A minibinder for an actinomycete DUF2505 family protein

A surface that mixes hydrocarbon with charged groups and exposed backbone poses a double problem: a partner must cover the nonpolar atoms without leaving the polar ones cut off from water and unpaired. This site on a DUF2505 family protein from Actinomycetes was such a surface, and the partner was a 75-residue minibinder.

The target sequence was: MPQFTVQLNVNGPASAVWALLTDDAFLEDLYRNRLQYVQWSVTARRTAPEGDLIREVALIPPMNAPAPVRKLLGSGFRETEESRFDPQQLTWTWRRIPSTMADKITEEGRVRVEEAADGSSRLIAETTIECKVFGVGGLMESTAEKHSRHDWETLGEALGQRLAEGTS

The starting binder was: GFFSFEQYNLEELEQLLPGHKRNMREAAREYRRRAEAGEASEELAREYREETRTAREILRELEAAIRRKRRELGL

Structure prediction before any mutation:
């Protein structure tokens, strides 16, 4: 099972971290300006009766892949991300549906936010990436994991910087 | 930024190569297993041919990237 975990330590309370994870302006800035996504746009947002936030995002990631991979994915490659945020458990679950090869590509995960005794936060991000393309999928899984780890680490840095600005 | 061999150093590229070759061998075994189980169709056969051709193109690009990095390092 191609699953991996990233743990992020953020100097700030879990409630403040959670607020930023559900702040569309914060995330849009992160994805567009720090992660260089071509598109990160919220296309749907609602609160379920139990209080969970349901969000849908249209994504176009930066595409620097080798020519054969770009040809395989297609010139108009994009994704839709479906997310559910449970504020009672501080748990965010998400799934990305690609515009091509949706029957072969799985990308999904779960993030839990915990508060430590010293008032700082720990985010536990579990991600599953699977690609069922003959001969190619394993390489795509491993390279996608490397980029996913970088994206998570960048989120952790952005959270810490934003919270430090708010306290100074 | 999505996926680029230029973001990898020589050691990382040299580690990717045997893994990719292993993936290509596993693809051939998996296709044969499905064919022997009566699951091969024209669609599956076409997917296998197209996807393994892509895998061979990636192999050539990976090997070329390794040669470039070795030249840059004087190796």
């Amino acid at each position: 099972m191609p699953q991996f975990t990233v743990q992020l330590n953020v100097n700030g309370p879990a409630s403040a971290v959670w607020a930023l994870l559900t702040d569309d302006a914060f995330l849009e800035d992160l994805y567009r300006n720090r992660l260089q996504y071509v598109q990160w746009s919220v296309t749907a947002r609602r609160t379920a009766p139990e209080g969970d936030l349901i969000r849908e995002v249209a994504l176009i990631p930066p595409m620097n892949a080798p020519a054969p991979v770009r040809k395989l994915l297609g010139s108009g490659f994009r994704e839709t991300e479906e997310s559910r945020f449970d504020p009672q458990q501080l748990t965010w679950t998400w799934r990305r549906i690609p515009s091509t090869m949706a029957d072969k590509i799985t990308e999904e995960g779960r993030v839990r936010v915990e508060e430590a005794a010293d008032g700082s936060s720990r985010l536990i991000a579990e991600t599953t990436i699977e690609c069922k393309v003959f001969g190619v999928g394993g390489l795509m899984e491993s390279t996608a994991e490397k980029h996913s780890r970088h994206d998570w680490e960048t989120l952790g840095e952005a959270l810490g910087q934003r919270l430090a600005e708010g306290t100074s | 930024g999505f996926f680029s061999f230029e973001q990898y150093n020589l050691e990382e590229l040299e580690q990717l190569l045997p893994g990719h070759k292993r993936n290509m061998r596993e693809a051939a075994r998996e296709y044969r297993r499905r064919a022997e189980a009566g699951e091969a169709s024209e669609e599956l056969a076409r997917e296998y041919r197209e996807e393994t051709r892509t895998a061979r193109e990636i192999l050539r690009e990976l090997e070329a990237a390794i040669r470039r990095k070795r030249r840059e390092l004087g190796l």

All structures, and all judgments of whether binding rose, fell or held, were computed rather than measured.

The binder's N-terminal loop ran between the target's Pro62 to Pro66 segment and the target helix bearing Thr143, Lys146 and His147. Its two helices flanked target Phe134, and the second continued across target Val136 and Pro68. Each mutant was made from and compared with the working design, the best so far, initially the starting binder.

As a result of Glu30Ala, predicted affinity fell, and the change was dropped. Glu30, in the binder's first helix, had rested against target Phe134, whereas alanine made no lasting contact. Binder Phe3 meanwhile reached target Met140, so the contacts alone did not settle the cause.

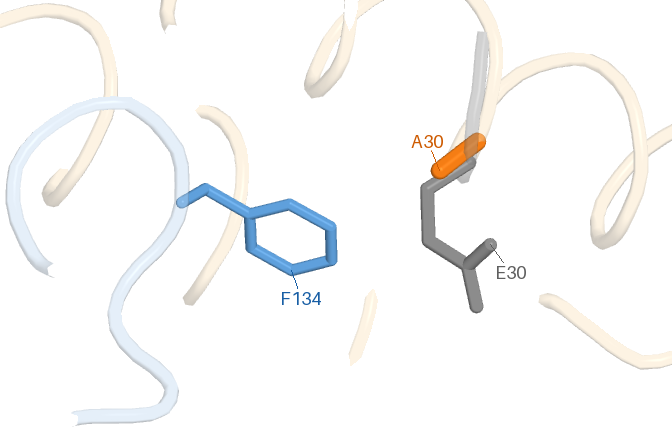
Glu30Ala is shown beside target Phe134, with the old side chain gray, the new one orange and the target blue. Dashes in these pictures mark polar contacts in a single prediction; the text follows the consensus of the predictions, so the two can differ.

With Asn23Val + Thr54Met, the binder was predicted to fall far short of the working design. Asn23 in the first helix had grazed target Gly135, Gly138 and Leu139, and Thr54 in the second had sat against target Pro68 and Val136. The mutant could not be placed reliably on the target. Methionine may have been too long, although neither change was tested alone.

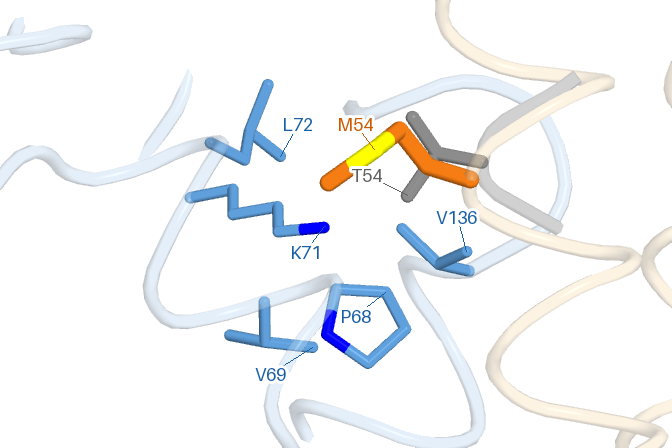
Thr54Met is shown with target Pro68, Val69, Lys71, Leu72 and Val136.

Computed against the working design, Ala27Tyr + Tyr48Trp was strongly negative for binding. The original residues had touched target Phe134 from separate helices, and the mutant gave no credible complex. Enlarging both together plausibly left too little room for the target's ring.

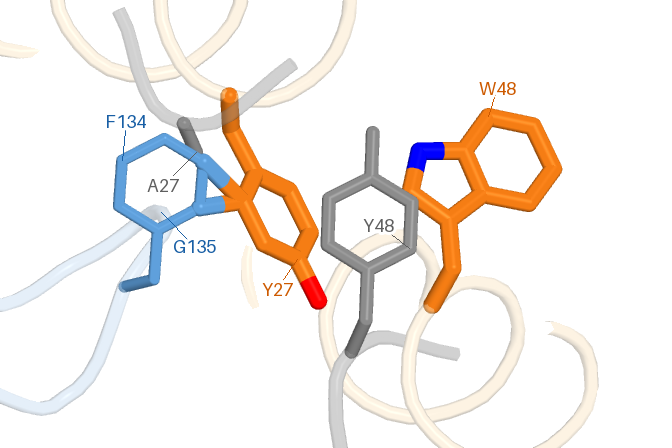
Ala27Tyr and Tyr48Trp are shown with target Phe134 and Gly135.

Relative to the working design, Phe5Tyr + Leu44Arg + Glu51Lys + Arg53Gln was expected to bind far worse. Phe5 had covered target Pro66 and Leu139, Leu44 had touched target Phe134, and Arg53 had lain near target Lys71. Glu51 had formed a salt bridge with target Lys104 and a hydrogen bond to the Phe134 backbone. Reversing that charge was a likely culprit, but no dependable structure emerged and the four effects could not be separated.

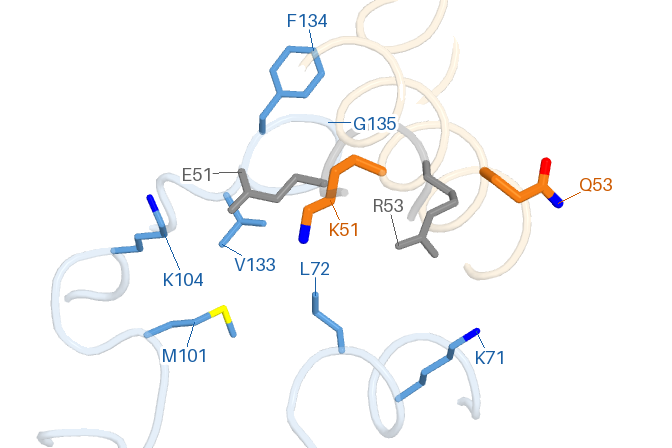
Glu51Lys and Arg53Gln are shown with target residues including Lys71, Lys104 and Phe134.

In the Arg53Ala mutant, modelled binding was about as strong as in the working design, which was retained. Alanine removed a positive charge from the second helix near target Lys71. Any repulsion had presumably been mild, as is common between flexible, hydrated side chains.

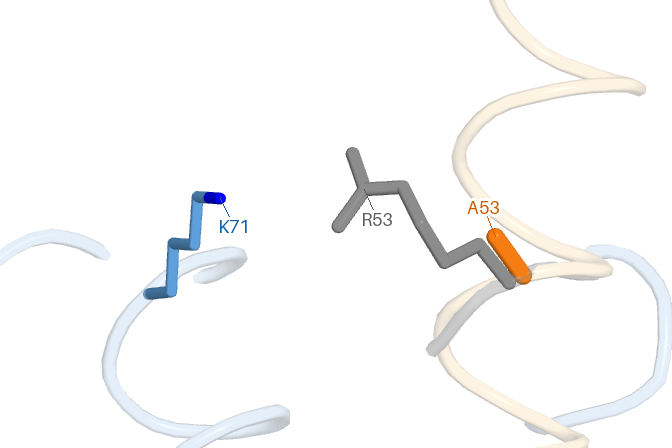
Arg53Ala is shown with target Lys71.

As a result of Thr54Phe + Glu61Val, much predicted affinity was lost. Both second-helix positions still touched target Pro68, while Phe54 added target Val69 and Leu72, and Val61 added target Pro66. However, binder Phe3 lost its backbone hydrogen bond to target Ala65, and binder Ala55 left target Gly135. The bulky ring may have gained local contact at the expense of the overall fit.

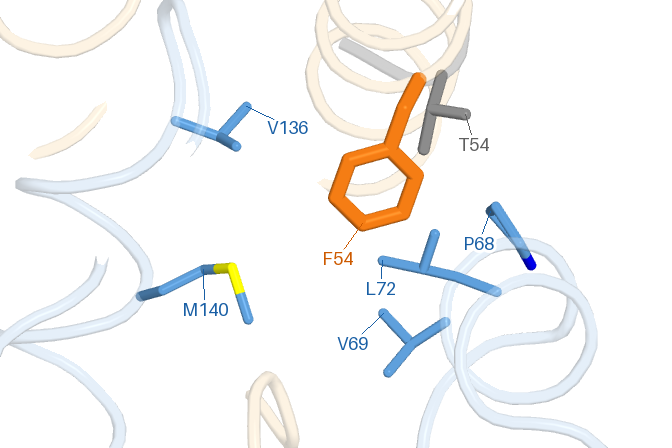
Thr54Phe is shown with target Pro68, Val69, Leu72, Val136 and Met140.

With Phe3Asp + Ile58Lys, the binder greatly underperformed the working design in the prediction. Phe3 in the loop had lain against target Ala65, Pro66, Val69 and Thr143, and Ile58 in the second helix against target Pro68, Val69 and Val136. No trustworthy arrangement was found for the mutant, probably because burying charges on these largely nonpolar surfaces was costly.

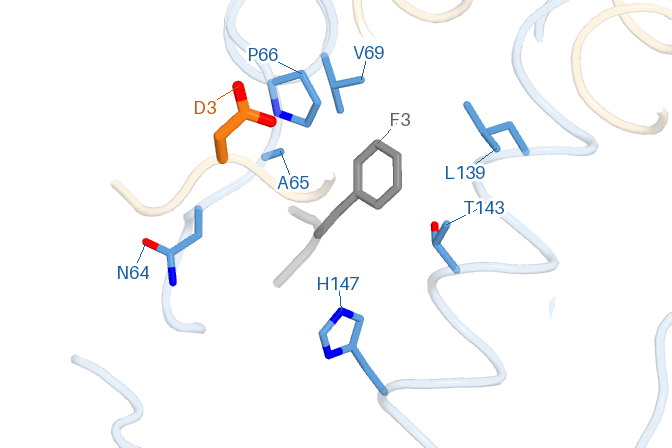
Phe3Asp, laid onto the earlier design's pose, is shown with target residues including Ala65, Pro66, Val69 and Thr143.

Computed against the working design, Asn23Asp was neutral for binding and was not kept. Where asparagine had only brushed the target, aspartate met Gly135 and hydrogen bonded to the Gly138 backbone. Binder Gln7 lost its hydrogen bond to target His147, and the cost of dehydrating a carboxylate may have offset the new bond.

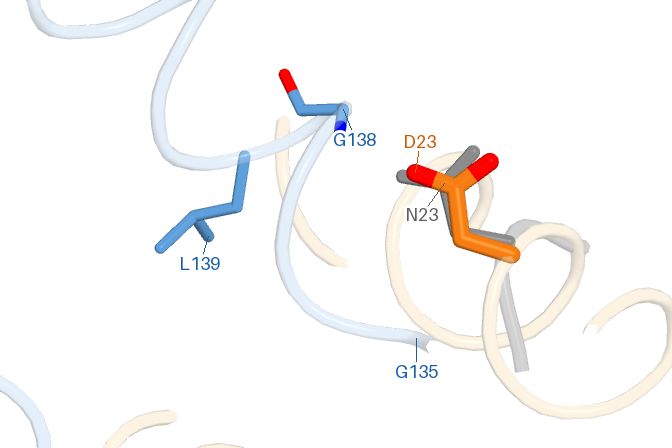
Asn23Asp is shown with target Gly135, Gly138 and Leu139.

Relative to the working design, Ala55Ser + Glu57Ile was predicted to bind much worse. These second-helix positions kept their respective contacts with target Gly135 and Pro68, although binder Thr54 lost target Val136. A hydroxyl may have been unwelcome so close to Gly135, but the contacts did not explain so large a decline.

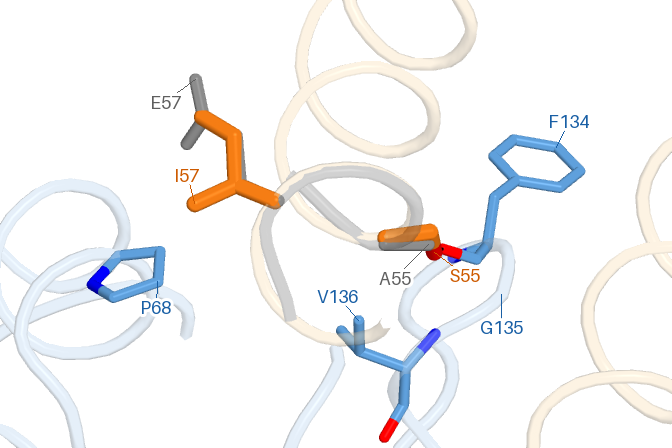
Ala55Ser and Glu57Ile are shown with target Pro68, Phe134, Gly135 and Val136.

In the Phe3Met mutant, computed binding was stronger, and this became the working design. Residue 3 traded its backbone hydrogen bond with target Ala65 for one with target Thr143, and now lay along target Lys146, His147 and His150. Binder Phe2 took over the bond to Ala65, and binder Ser4 paired with the backbone of target Asn64, while binder Gln7 lost its bond to His147. Removing the ring apparently let the loop settle differently.

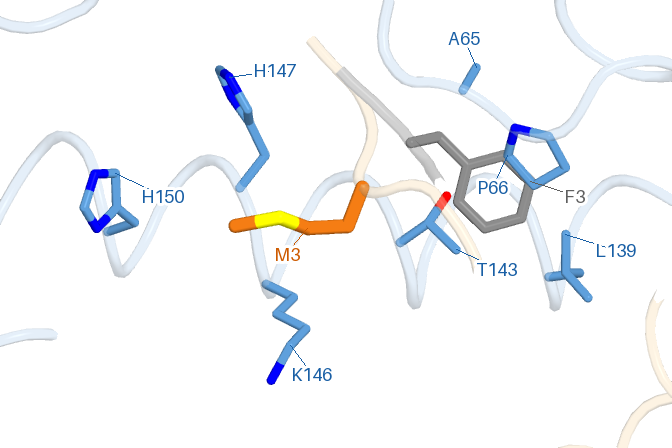
Phe3Met is shown with target residues including Ala65, Thr143, Lys146, His147 and His150.

As a result of Thr54Val + Ile58Thr, predicted affinity was gained, and both changes were carried forward. Valine, shaped like threonine but nonpolar, kept target Pro68 and Val136 and added Leu72. The smaller Thr58 gave up target Pro68 and Val69 while holding Val136 and Leu139. Binder His20 and Ala55 also gained contact with Val136, although binder Glu30 left target Phe134 and Phe2 lost its bond to target Ala65. The pair may have let the helices sit more snugly.

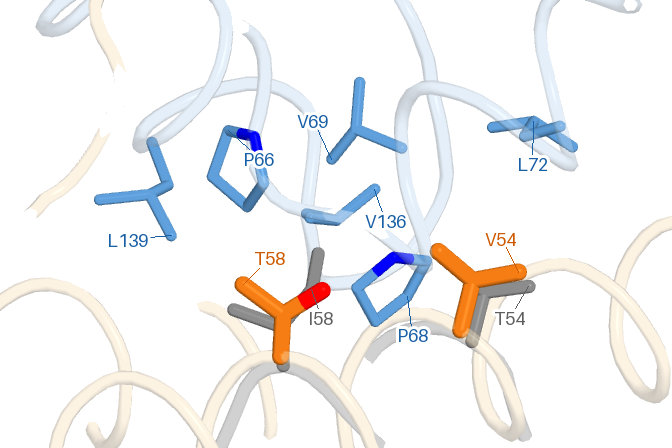
Thr54Val and Ile58Thr are shown with target residues including Pro68, Leu72, Val136 and Leu139.

With Leu44Tyr + Glu47Thr, the modelled binder performed like the working design, and the pair was not adopted. Tyrosine touched target Phe134 as leucine had. One turn along the second helix, residue 47 exchanged a salt bridge with target Lys104 for contact with Phe134, seemingly an even trade.

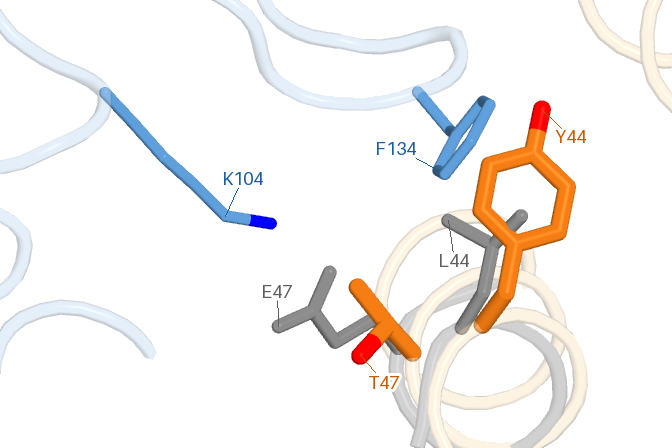
Leu44Tyr and Glu47Thr are shown with target Lys104 and Phe134.

Computed against the working design, Arg22Gln was flat for binding and was left aside. Neither side chain at this first-helix position engaged the target consistently, which probably explained the indifference.

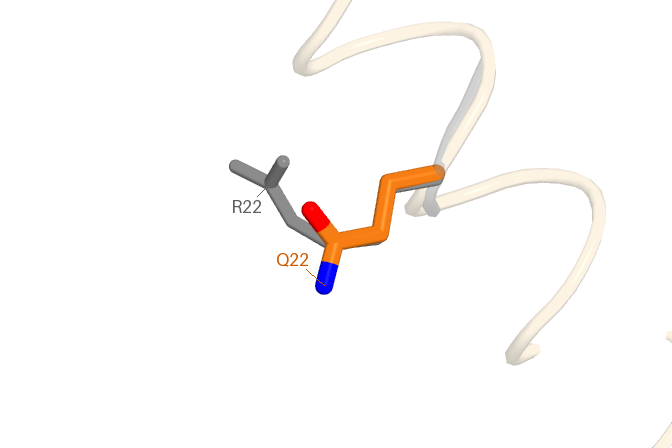
Arg22Gln is shown with no target residue near enough to be drawn.

Relative to the working design, Gln7Ala + Arg53Lys was expected to bind about equally, and was not retained. Gln7 in the loop had skimmed target Asn64 and Lys146, and alanine skimmed only the latter. Residue 53 had no persistent partner before or after, so both positions appeared peripheral.

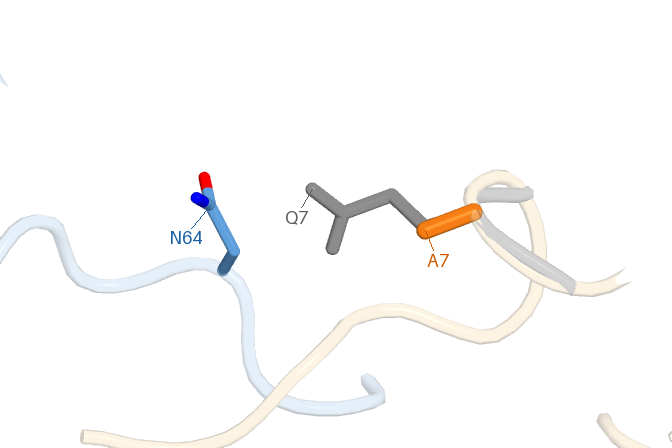
Gln7Ala is shown with target Asn64.

In the Met3Ala + Tyr8Phe + Leu44Tyr + Glu47Thr mutant, predicted binding was stronger than in the working design, and all four changes were kept. Ala3 lost target His150 but preserved the backbone bond to Thr143, and binder Phe2 regained its bond to target Ala65. Phe8 lay against target Thr143 and Lys146, as tyrosine had. Tyr44 and Thr47 again met target Phe134 at the cost of a salt bridge to Lys104. Because that pair had been neutral alone, the gain probably involved the loop changes, by themselves or in concert with it.

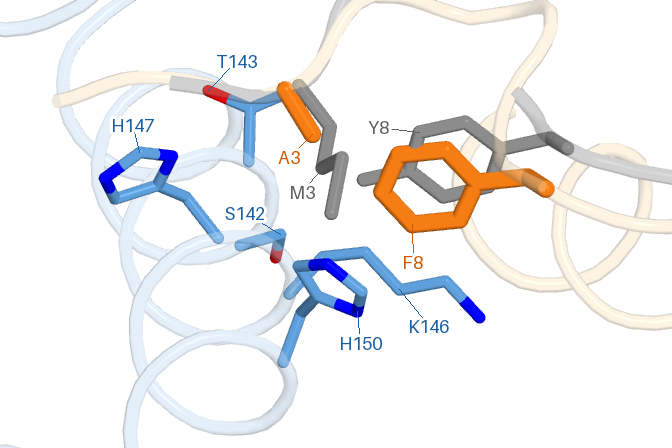
Met3Ala and Tyr8Phe are shown with target Ser142, Thr143, Lys146, His147 and His150.

As a result of Thr52Pro, computed affinity declined, and threonine stayed. Its glancing contact with target Phe134 disappeared, and binder Thr47 also left that ring. Proline, which lacks an amide hydrogen, probably distorted the second helix.

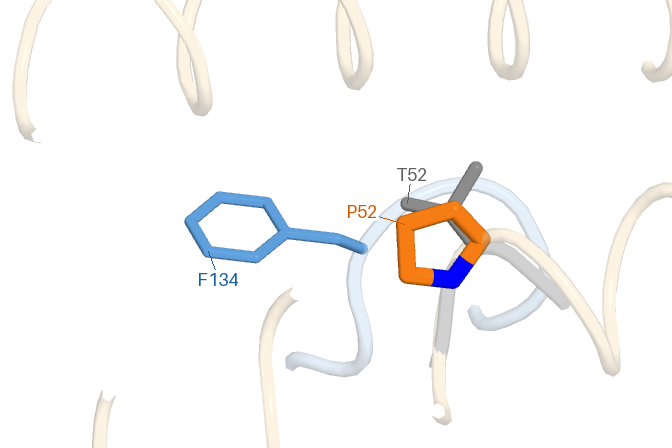
Thr52Pro is shown with target Phe134.

With Thr58Val, the binder was predicted to match the working design, which stood unchanged. Valine kept target Val136 and Leu139 and added Pro68, but binder Leu16 left Leu139 and binder His20 lost its hydrogen bond to the backbone of target Gly135. The threonine hydroxyl thus seemed dispensable.

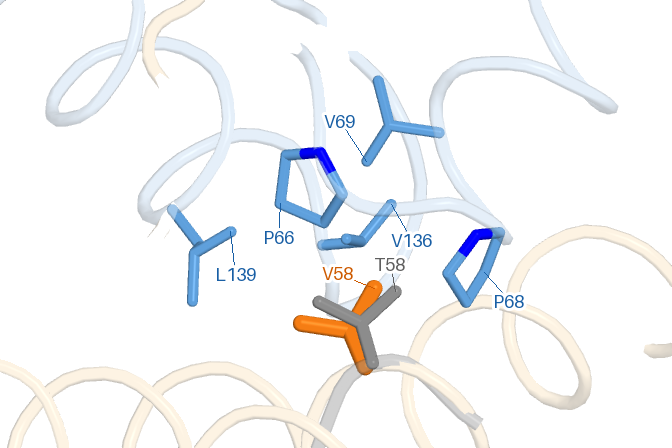
Thr58Val is shown with target Pro66, Pro68, Val69, Val136 and Leu139.

The best design overall carried Phe3Ala + Tyr8Phe + Leu44Tyr + Glu47Thr + Thr54Val + Ile58Thr. It had a confidently modelled interface and was predicted to bind far better than the starting binder.

Its sequence was: GFASFEQFNLEELEQLLPGHKRNMREAAREYRRRAEAGEASEEYARTYREETRVARETLRELEAAIRRKRRELGL

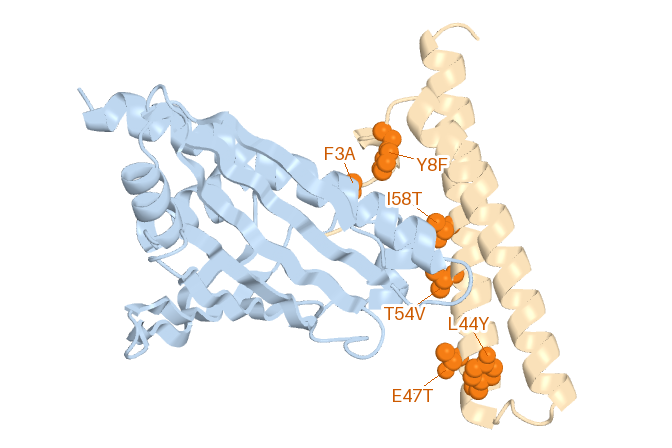
The whole final complex is shown with the target pale blue, the binder pale orange and the side chains that differ from the start as orange spheres.

The predictions favored a binder loop held by backbone hydrogen bonds from positions 2, 3 and 4 to target Ala65, Thr143 and Asn64. In the best design, phenylalanines at 2, 5 and 8 covered the neighboring surface and Glu12 paired with target Lys146, while position 3 fared better with methionine or, among other changes, alanine than with a ring. Around target Phe134, the favored arrangement was a small Ala27, an aromatic Tyr48 and an acidic Glu51 reaching target Lys104, with some latitude at 44 and 47. Against target Pro68, Val136 and Leu139, it was compact side chains: valine at 54, alanine at 55, and threonine or valine at 58.

The predictions disfavored alanine at binder position 30 and proline at 52. They also disfavored mutants with added bulk at 27, 48 or 54, charge at 3 and 58, a reversed charge at 51, or serine at 55 with isoleucine at 57, although these warnings all rested on changes made in combination.